# Reshaping a minibinder against a bacterial desulfinase

How can a small protein grip a surface that is partly greasy and partly charged? The site on bacterial 3-sulfinopropanoyl-CoA desulfinase is mostly helical, with alanine, glycine and aromatic residues lying among acids and arginines. A partner must cover the nonpolar parts without stranding polar groups away from water.

The target sequence is: MGYNGATPNCDFFFEGVRVPADAMVGGDGEGFTIAMKCMEFNRPAMSASAIGIAQGALDSAVTFAKEREQFGKPISEFQGLQFMMADMAMQTEAARALLYEVTARYDRSEMDNYGQLSAMVKTLCSDAAMKVSTDAVQILGGYGYMKEFPVERMMRDAKVTQIFEGTNQIQRMLIARELLK

The starting binder, 93 residues long, is: HRRRRRLLDARDEDEFAELVRERGRRKGDLSPEESRVLRLLARAFFRAYRAFGVPPDGAQVLSALDDSDLEGVPASEVMEALSLLDEIVAEDA

The predicted pose of the binder on its target:
């Protein structure tokens, strides 16, 4: 089945879209334009999705822990799981805070090290999403039916955010290059 | 039966977007603008999902928007709504 041009924008733009002409059409200071999403917002957008995945995984684990009982009480009463969920929340909130600061700086036109910050936030958010979703799997798998919850898909989706829009290893290289120049 | 239709089994992007907005309101108050942005992102999410058979990531969602959809919306609001969208979808399974 050959590809035709009728809906190609979604497919090919996901794989490294060229931006120059469309990006120059959007006006500065008028907020978000579609042309800018290919150059300036792919990494923040991946970061936003990663934090959403992390939050959803955390919320699912918390809900499960409140409902699942072992040894006559909800597993949320076990301190080991409480500490684990607290760590998941901390990692998620720290990464979210950086994402929102990066986008707030963009909205204020504070662009000095935006490329570096975009690489940082993509790395932190996708790493957090993978760690938090992995911990959610541990909670659900250790105390219940993993296959009946969406956690396996959450892990796959979190992994995608680590790989696409430049692997996190490539992001670290970009960050180091800027720091050392 | 507590198992209702999953969000990704919606019939079209309008139904998906309304289900997403309903879930978003349960998580906290949404201003009219926040609700509008969430709807537009949800519609783009679902279009990409139906075209490719897998849930899109955030960059793919933005690429699926119409050119004028979010004109004038601050980047911070777009990213907050995008995170909420992915949170809702991830939690729904």
């Amino acid at each position: 089945m050959g590809y035709n041009g009728a809906t190609p924008n979604c497919d090919f733009f996901f794989e490294g879209v060229r931006v120059p002409a469309d990006a120059m059409v959007g006006g500065d200071g008028e907020g978000f334009t579609i042309a800018m999403k290919c150059m300036e917002f792919n990494r923040p957008a991946m970061s936003a999705s990663a934090i959403g995945i992390a939050q959803g995984a955390l919320d699912s684990a918390v809900t499960f822990a409140k409902e699942r009982e072992q040894f006559g009480k909800p597993i949320s009463e076990f301190q080991g799981l409480q500490f684990m969920m607290a760590d998941m929340a901390m990692q998620t909130e720290a990464a979210r805070a950086l994402l929102y600061e990066v986008t707030a700086r963009y909205d204020r036109s504070e662009m000095d090290n935006y490329g570096q910050l975009s690489a940082m936030v993509k790395t932190l958010c996708s790493d957090a999403a993978m760690k938090v979703s992995t911990d959610a799997v541990q909670i659900l798998g250790g105390y219940g039916y993993m296959k009946e919850f969406p956690v396996e898909r959450m892990m796959r989706d979190a992994k995608v955010t680590q790989i696409f829009e430049g692997t996190n290893q490539i992001q670290r290289m970009l960050i180091a290059r800027e720091l050392l120049k | 039966h507590r198992r209702r239709r999953r969000l990704l089994d919606a019939r079209d992007e309008d139904e998906f977007a309304e289900l997403v907005r309903e879930r978003g309101r349960r998580k906290g108050d949404l201003s009219p603008e926040e609700s509008r942005v969430l709807r537009l992102l949800a519609r783009a999410f679902f279009r990409a999902y139906r075209a490719f058979g897998v849930p899109p990531d955030g960059a793919q969602v933005l690429s699926a928007l119409d050119d004028s959809d979010l004109e004038g919306v601050p980047a911070s609001e777009v990213m907050e709504a995008l995170s909420l969208l992915d949170e809702i979808v991830a939690e729904d399974a």

Binding effects here are judged from predicted complexes, so neither structures nor outcomes are measured.

Each trial alters the current lead, initially the starting binder. Replaced residues belong to the binder, and the residues they touch belong to the target.

## Trial 1

What do P56→E and D67→R do in the binder's loops? P56 has no steady contact, while D67 rests on target I34.

The variant ranks far worse, and no reliable complex emerges. Losing proline's rigidity or reversing a charge could be responsible.

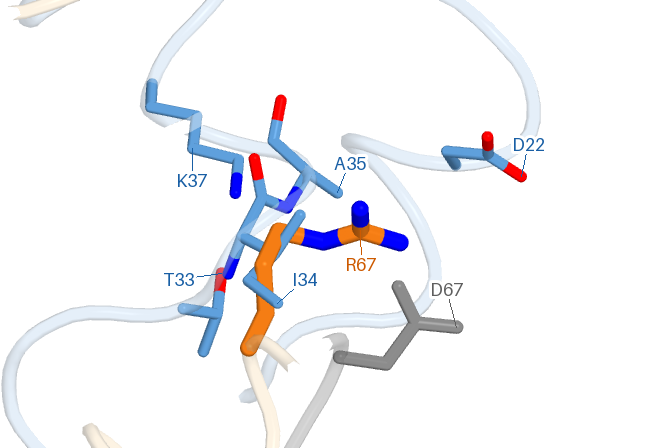
D67→R, overlaid on the lead's pose near target I34 and K37, with the old side chain gray, the new one orange and target residues blue. Only one of the repeated predictions is pictured each time, with dashes for its possible hydrogen bonds; some don't hold up in repeat predictions, and the text doesn't count them.

## Trial 2

How does helix 4 take S76→Y, M79→F, E87→R and V89→I? S76 hydrogen-bonds to target D107, and M79 lies against F41, P44, A45, A48 and T103. E87 touches G52 and Q55 near the like-charged D59, while V89 grazes R153.

The calculation disfavors the set. Binder R87 gains a salt bridge to D59, I89 a backbone hydrogen bond to R153, and F79 keeps methionine's partners. Y76, however, loses the side-chain bond to D107, a plausible cost.

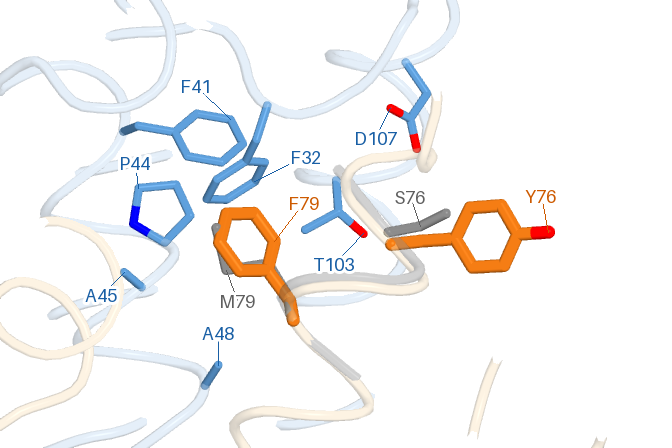
M79→F and S76→Y beside target F41, P44, A48, T103 and D107.

## Trial 3

What follows from A64→V, L65→V, P74→L and E87→R? A64 has no lasting partner, L65 brushes target I34 and K37, P74 brushes D107, and E87 sits near D59.

Binding is predicted to be weaker. Binder R87 again pairs with D59, V65's backbone bonds to K37 and L74 meets D107, but binder G72 loses its backbone bond to E30. The salt bridge does not appear to outweigh the accompanying changes.

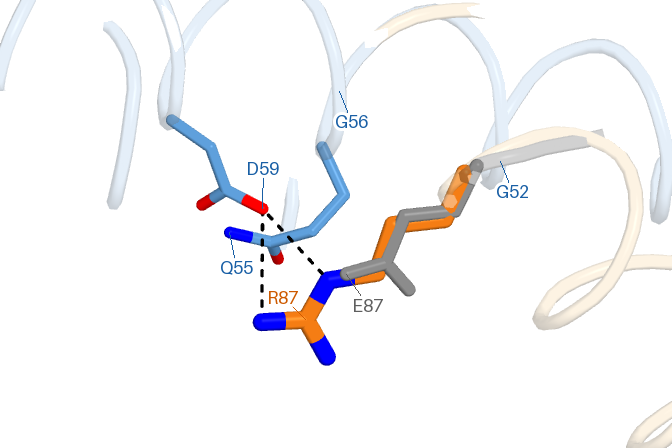
E87→R with target G52, Q55, G56 and D59.

## Trial 4

Can the binder accommodate R6→Y, A75→K, M79→Q and E91→I? R6 and E91 lie near like charges, target R153 and D59 respectively. A75 touches F41 and Y106, and M79 occupies the adjoining nonpolar patch.

The predicted loss is large, leaving no dependable pose. Polar side chains at 75 and 79 may suit that patch poorly, though neither is tested alone.

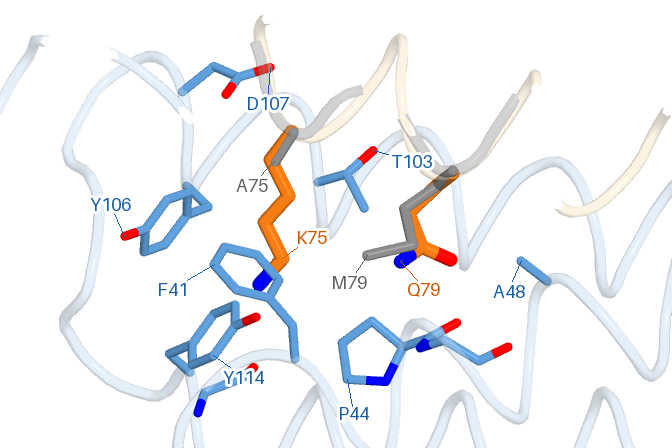
M79→Q and A75→K, overlaid on the lead's pose near target F41, P44, T103 and Y106.

## Trial 5

What happens with A59→E, S63→T, L70→K and E87→D? A59 nestles against target N42 and M46, S63 skims C10 and K37, L70 covers F32, and E87 meets G52 and Q55.

This combination ranks far worse, and its placement is uncertain. Two nonpolar contacts become charged, and shielding those charges from water could be costly.

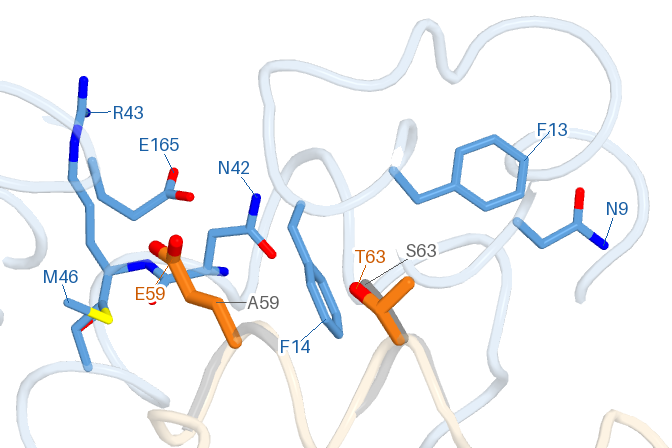
A59→E and S63→T, overlaid on the lead's pose near target F13, N42, M46 and E165.

## Trial 6

How do G58→L, A59→H, L65→E and D67→R fare? G58's backbone bonds to target S49, A59 touches N42 and M46, and L65 and D67 lie by I34.

The calculation strongly disfavors them and finds no convincing arrangement. Crowding is one possibility, since two tiny residues in helix 3 grow considerably.

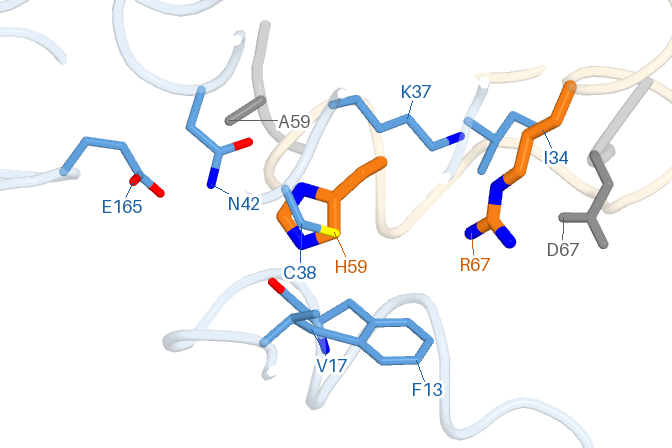
A59→H and D67→R, overlaid on the lead's pose near target I34, K37, N42 and E165.

## Trial 7

What is the effect of V61→Y, S76→N, S83→Y and E91→K? V61 has no regular contact, S76 bonds to target D107, S83 bonds to the backbone of A48, and E91 neighbors D59.

Predicted binding is much weaker, with no trustworthy pose to inspect. Both serines make close polar contacts that larger residues may disrupt.

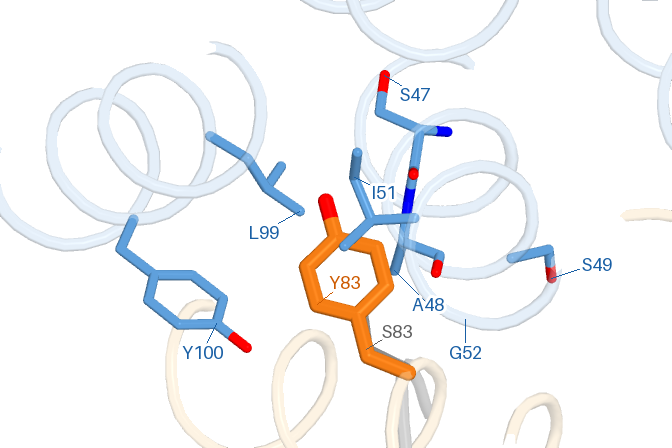
S83→Y, overlaid on the lead's pose near target A48, I51, L99 and Y100.

## Trial 8

What do L82→M and D86→F change in helix 4? L82 touches target A45 and A48, while D86 lies over S49 and G52 and hydrogen-bonds to S49.

The pair ranks better and becomes the current lead. Binder F86 covers S49 and G52 without that bond, and M82 keeps only A48. Binder L62 gains contact with F41, S83 switches its bond from A48 to R96, and G72 releases E30. Glycine leaves a helix face exposed, which may suit a flat ring better than a carboxylate, but the replacements are not separated.

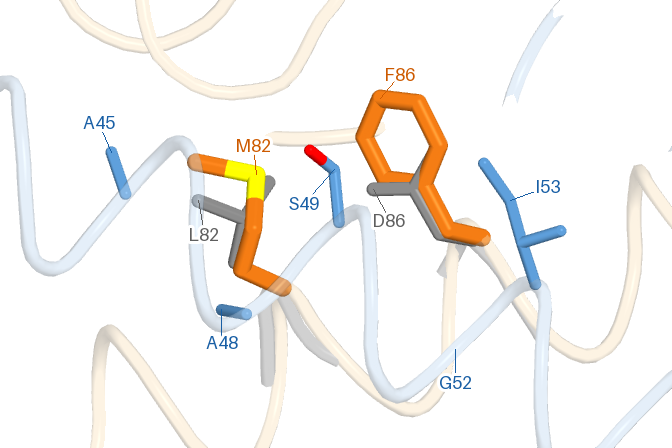
D86→F and L82→M against target A45, A48, S49 and G52.

## Trial 9

Do A59→P and A93→E alter the fit? A59 now touches target N42 and E165, and the terminal A93 grazes E148.

The ranking is essentially unchanged, so the current lead stays. In a shifted pose, binder P59 adds A45 and M46, and E93 forms a salt bridge with R153. E93 also approaches the acidic D157, which may offset that attraction.

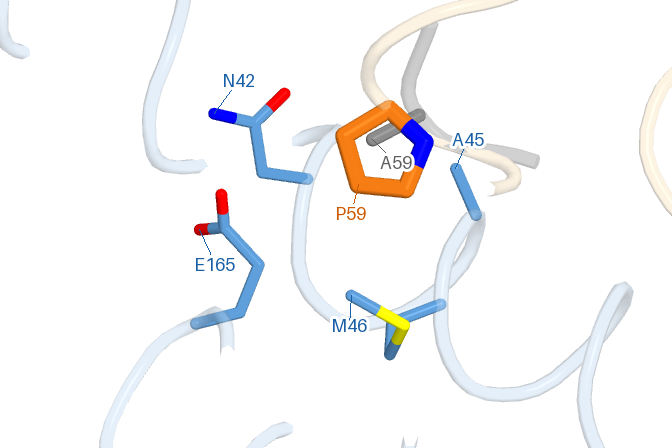
A59→P among target N42, A45, M46 and E165.

## Trial 10

What comes of G58→S, L65→Q, D67→Y and E80→M? G58 bonds through its backbone to target S49, L65 brushes E15, D67 touches I34, and E80 leans on Y100.

The result is a predicted loss. Binder S58 bonds to the backbones of A45 and M46, Y67 reaches K37, C38 and F41, and M80 retains Y100. The pose moves, however, and binder A59 and L62 lose packing, suggesting that the added bulk displaces helix 3.

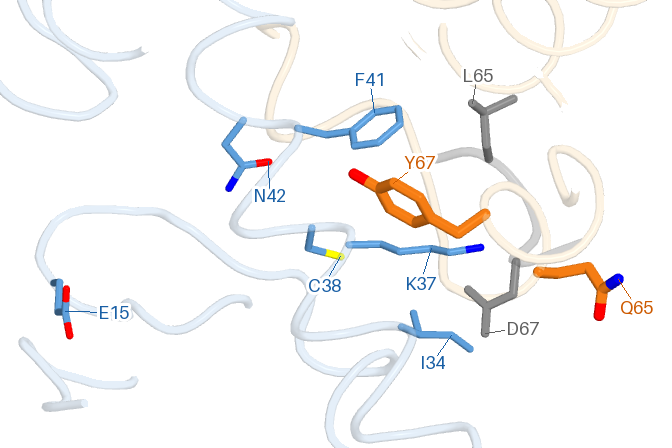
D67→Y and L65→Q near target E15, I34, K37, C38 and F41.

## Trial 11

How does the interface respond to M79→L and S83→F? M79 spans the patch from target F41 to T103, and S83 hydrogen-bonds to R96.

This design is predicted to bind more weakly. Binder F83 touches A48, I51, R96, L99 and Y100, but as the pose shifts, L79 abandons F41, P44 and A45. The new packing may come at the expense of a better-seated helix.

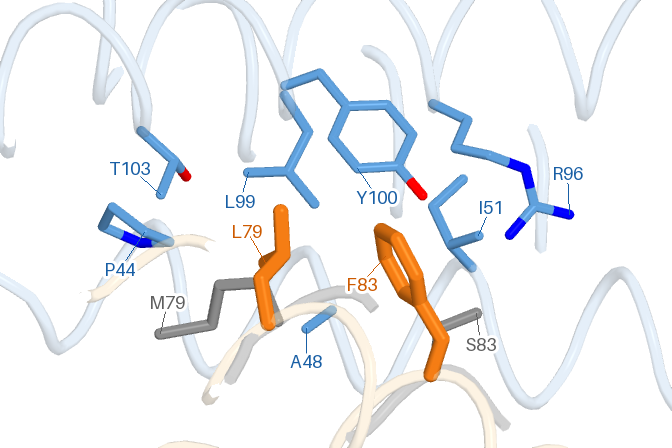
M79→L and S83→F with target P44, A48, I51, R96, L99 and Y100.

## Trial 12

Where do Q60→E, A75→T, E87→A and E91→R take the design? Q60 touches target F13, and A75 touches F41 and Y106. E87 and E91 both sit near D59.

The calculation finds little difference, and the current lead stands. Binder T75 adds T103 and a side-chain bond to D107, E60 loses F13, and R91 lies against D59 without a salt bridge. Removing both acids brings no net benefit here, so their repulsion may be mild.

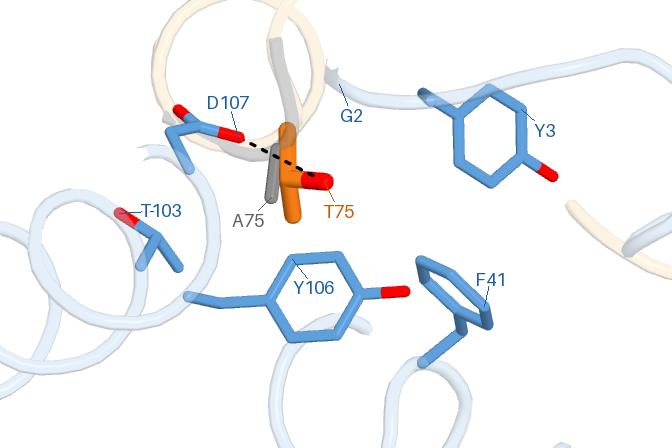
A75→T beside target F41, T103, Y106 and D107.

## Trial 13

What about L65→F, S76→D, M79→V and F86→W? L65 skims target E15, S76 bonds to D107, M79 fills the patch around P44, and F86 covers S49 and G52.

A large predicted loss follows. Binder W86 adds I53, V79 trades A45 for L99 and Y100, and F65 finds no partner. D76 puts a negative charge beside D107 in place of a hydrogen bond, the likeliest liability among the four.

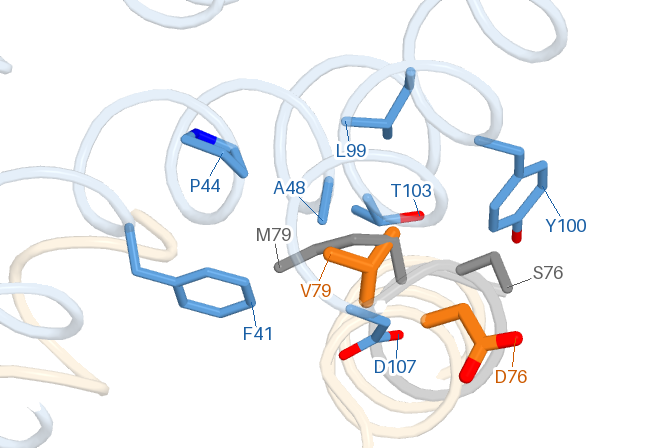
M79→V and S76→D near target F41, P44, A48, T103 and D107.

## Trial 14

What do the aromatics L62→W and E91→Y bring? L62 lies on target F41 and A45, and E91 touches G56 near D59.

Predicted binding holds level, and neither is kept. Binder W62 retains both partners and bonds to K37's backbone, while Y91 touches D59 and S60 and bonds to T63. Both positions seem to have room, but the contacts do not explain the lack of gain.

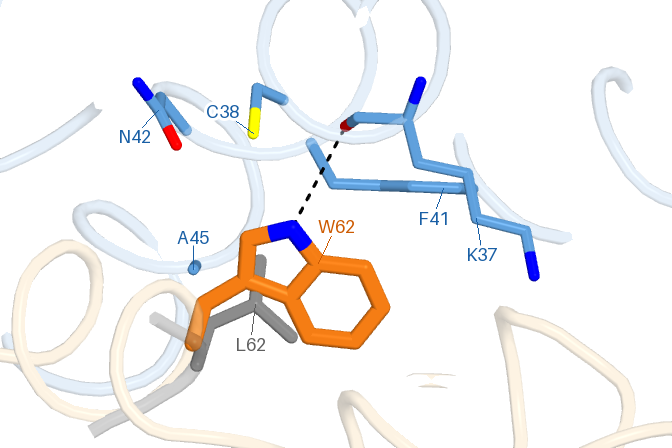
L62→W with target K37, C38, F41, N42 and A45.

## Trial 15

How much do D57→S and E87→L matter? D57 rests on target M46, and E87 on G52 and Q55.

The variant ranks about the same and is set aside. Both new residues keep those partners, suggesting that neither acid is essential. Elsewhere, binder K27 loses its salt bridge to D59 and G58 its bond to S49, while A90 gains M154 and S83 trades R96 for Y100.

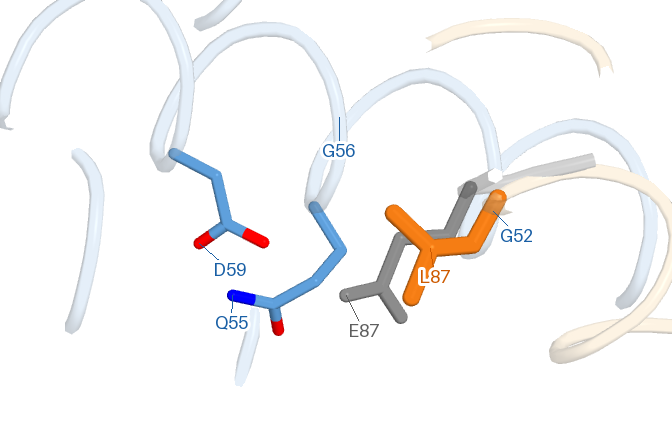
E87→L beside target G52, Q55, G56 and D59.

## Trial 16

What results from D57→N, P74→R, S76→T and M82→L? D57 touches target M46, P74 grazes D107, S76 bonds to D107, and M82 meets A48.

There is no clear predicted change, so the current lead remains. Binder N57 keeps M46, R74 touches D107 and L82 regains A45. T76 bonds to T103, A104 and D107, probably because threonine preserves a small hydroxyl side chain.

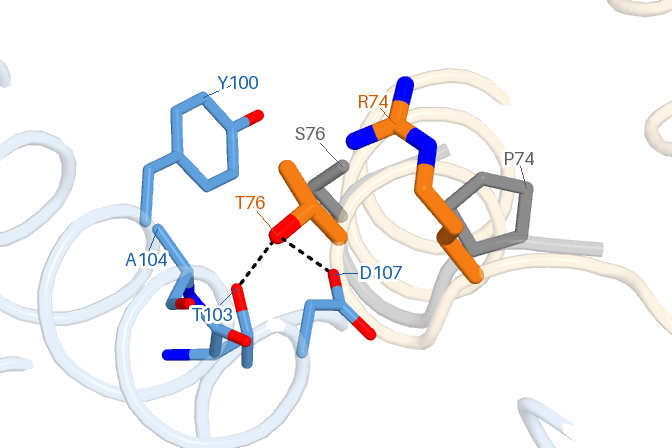
S76→T and P74→R near target T103, A104 and D107.

## Trial 17

How do D67→A, A75→M, V78→R and A93→Q play out? D67 touches target I34, and A75 sits on F41 and Y106. V78 now has no steady partner, and A93 brushes E148.

The calculation favors this set, making it the current lead. In a shifted pose, binder M75 spans F41, T103 and Y106, Q93 meets P150, and A59 regains M46, while M79 leaves F41. A67 only grazes N4, and R78 makes no lasting contact. Methionine may fill the aromatic patch more fully, although the credit belongs to the group.

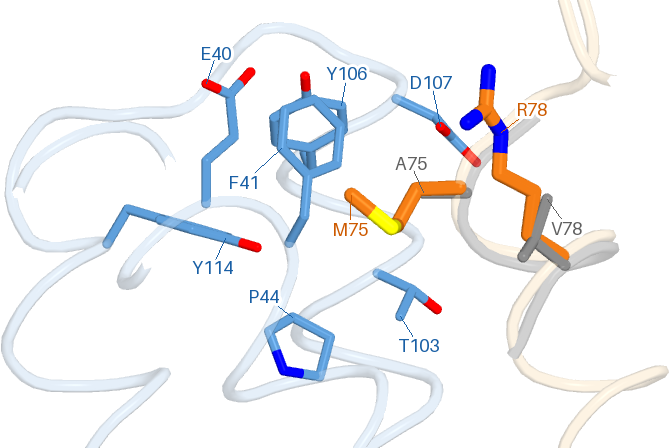
A75→M and V78→R near target F41, P44, T103, Y106 and D107.

## Trial 18

What happens after P55→E, M79→S, M82→W and E91→S? P55 skims target R153, and M79 covers P44, A45, A48 and T103. M82 touches A48, and E91 lies against D59.

The design ranks worse. Binder E55 forms a salt bridge with R153, W82 moves to A45 and S91 to G56, but S79 hardly reaches the surface. Binder G58 and A59 also lose contacts. An underfilled patch and a loosened helix 3 could explain the result.

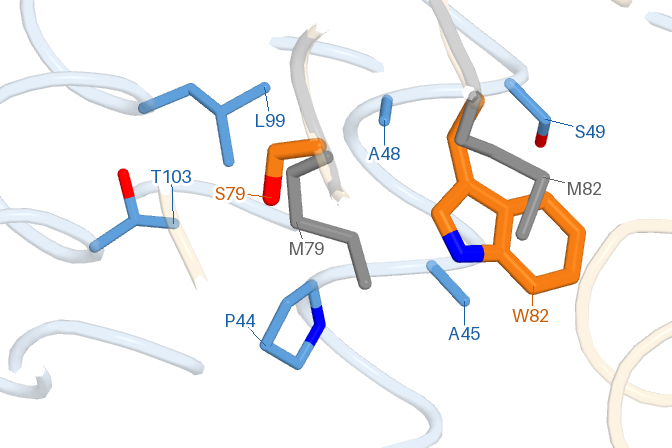
M79→S and M82→W with target P44, A45, A48 and T103.

## What this target wants from a binder

The best design comes from trial 17, carrying L82→M, D86→F, D67→A, A75→M, V78→R and A93→Q. It ranks far better than the start, and its predicted interface is confident.

Its sequence is: HRRRRRLLDARDEDEFAELVRERGRRKGDLSPEESRVLRLLARAFFRAYRAFGVPPDGAQVLSALDASDLEGVPMSERMEAMSLLFEIVAEDQ

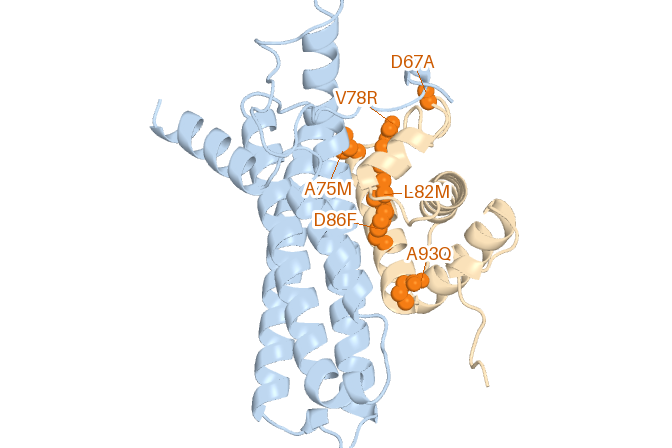
The final complex, with the target pale blue, the binder pale orange and side chains that differ from the start as orange spheres.

The predictions favor a mostly nonpolar face on binder helix 4, with M75 on target F41 and Y106, M79 over P44, A45, A48 and T103, methionine or leucine at 82 on A48, and F86 over S49 and G52. Small polar residues complete it: serine or threonine at 76 for target D107, and S83 for R96. In helix 3, they favor G58, a compact nonpolar residue at 59, and leucine or tryptophan at 62 against target F41 and A45.

Binder positions 57, 87 and 91 appear more tolerant, and no variant that adds a salt bridge ranks better. Since replacements always come in groups, the warnings are inferences: the predictions argue against replacing M79, enlarging G58, putting a ring at 83, or setting an acid at 76 beside target D107.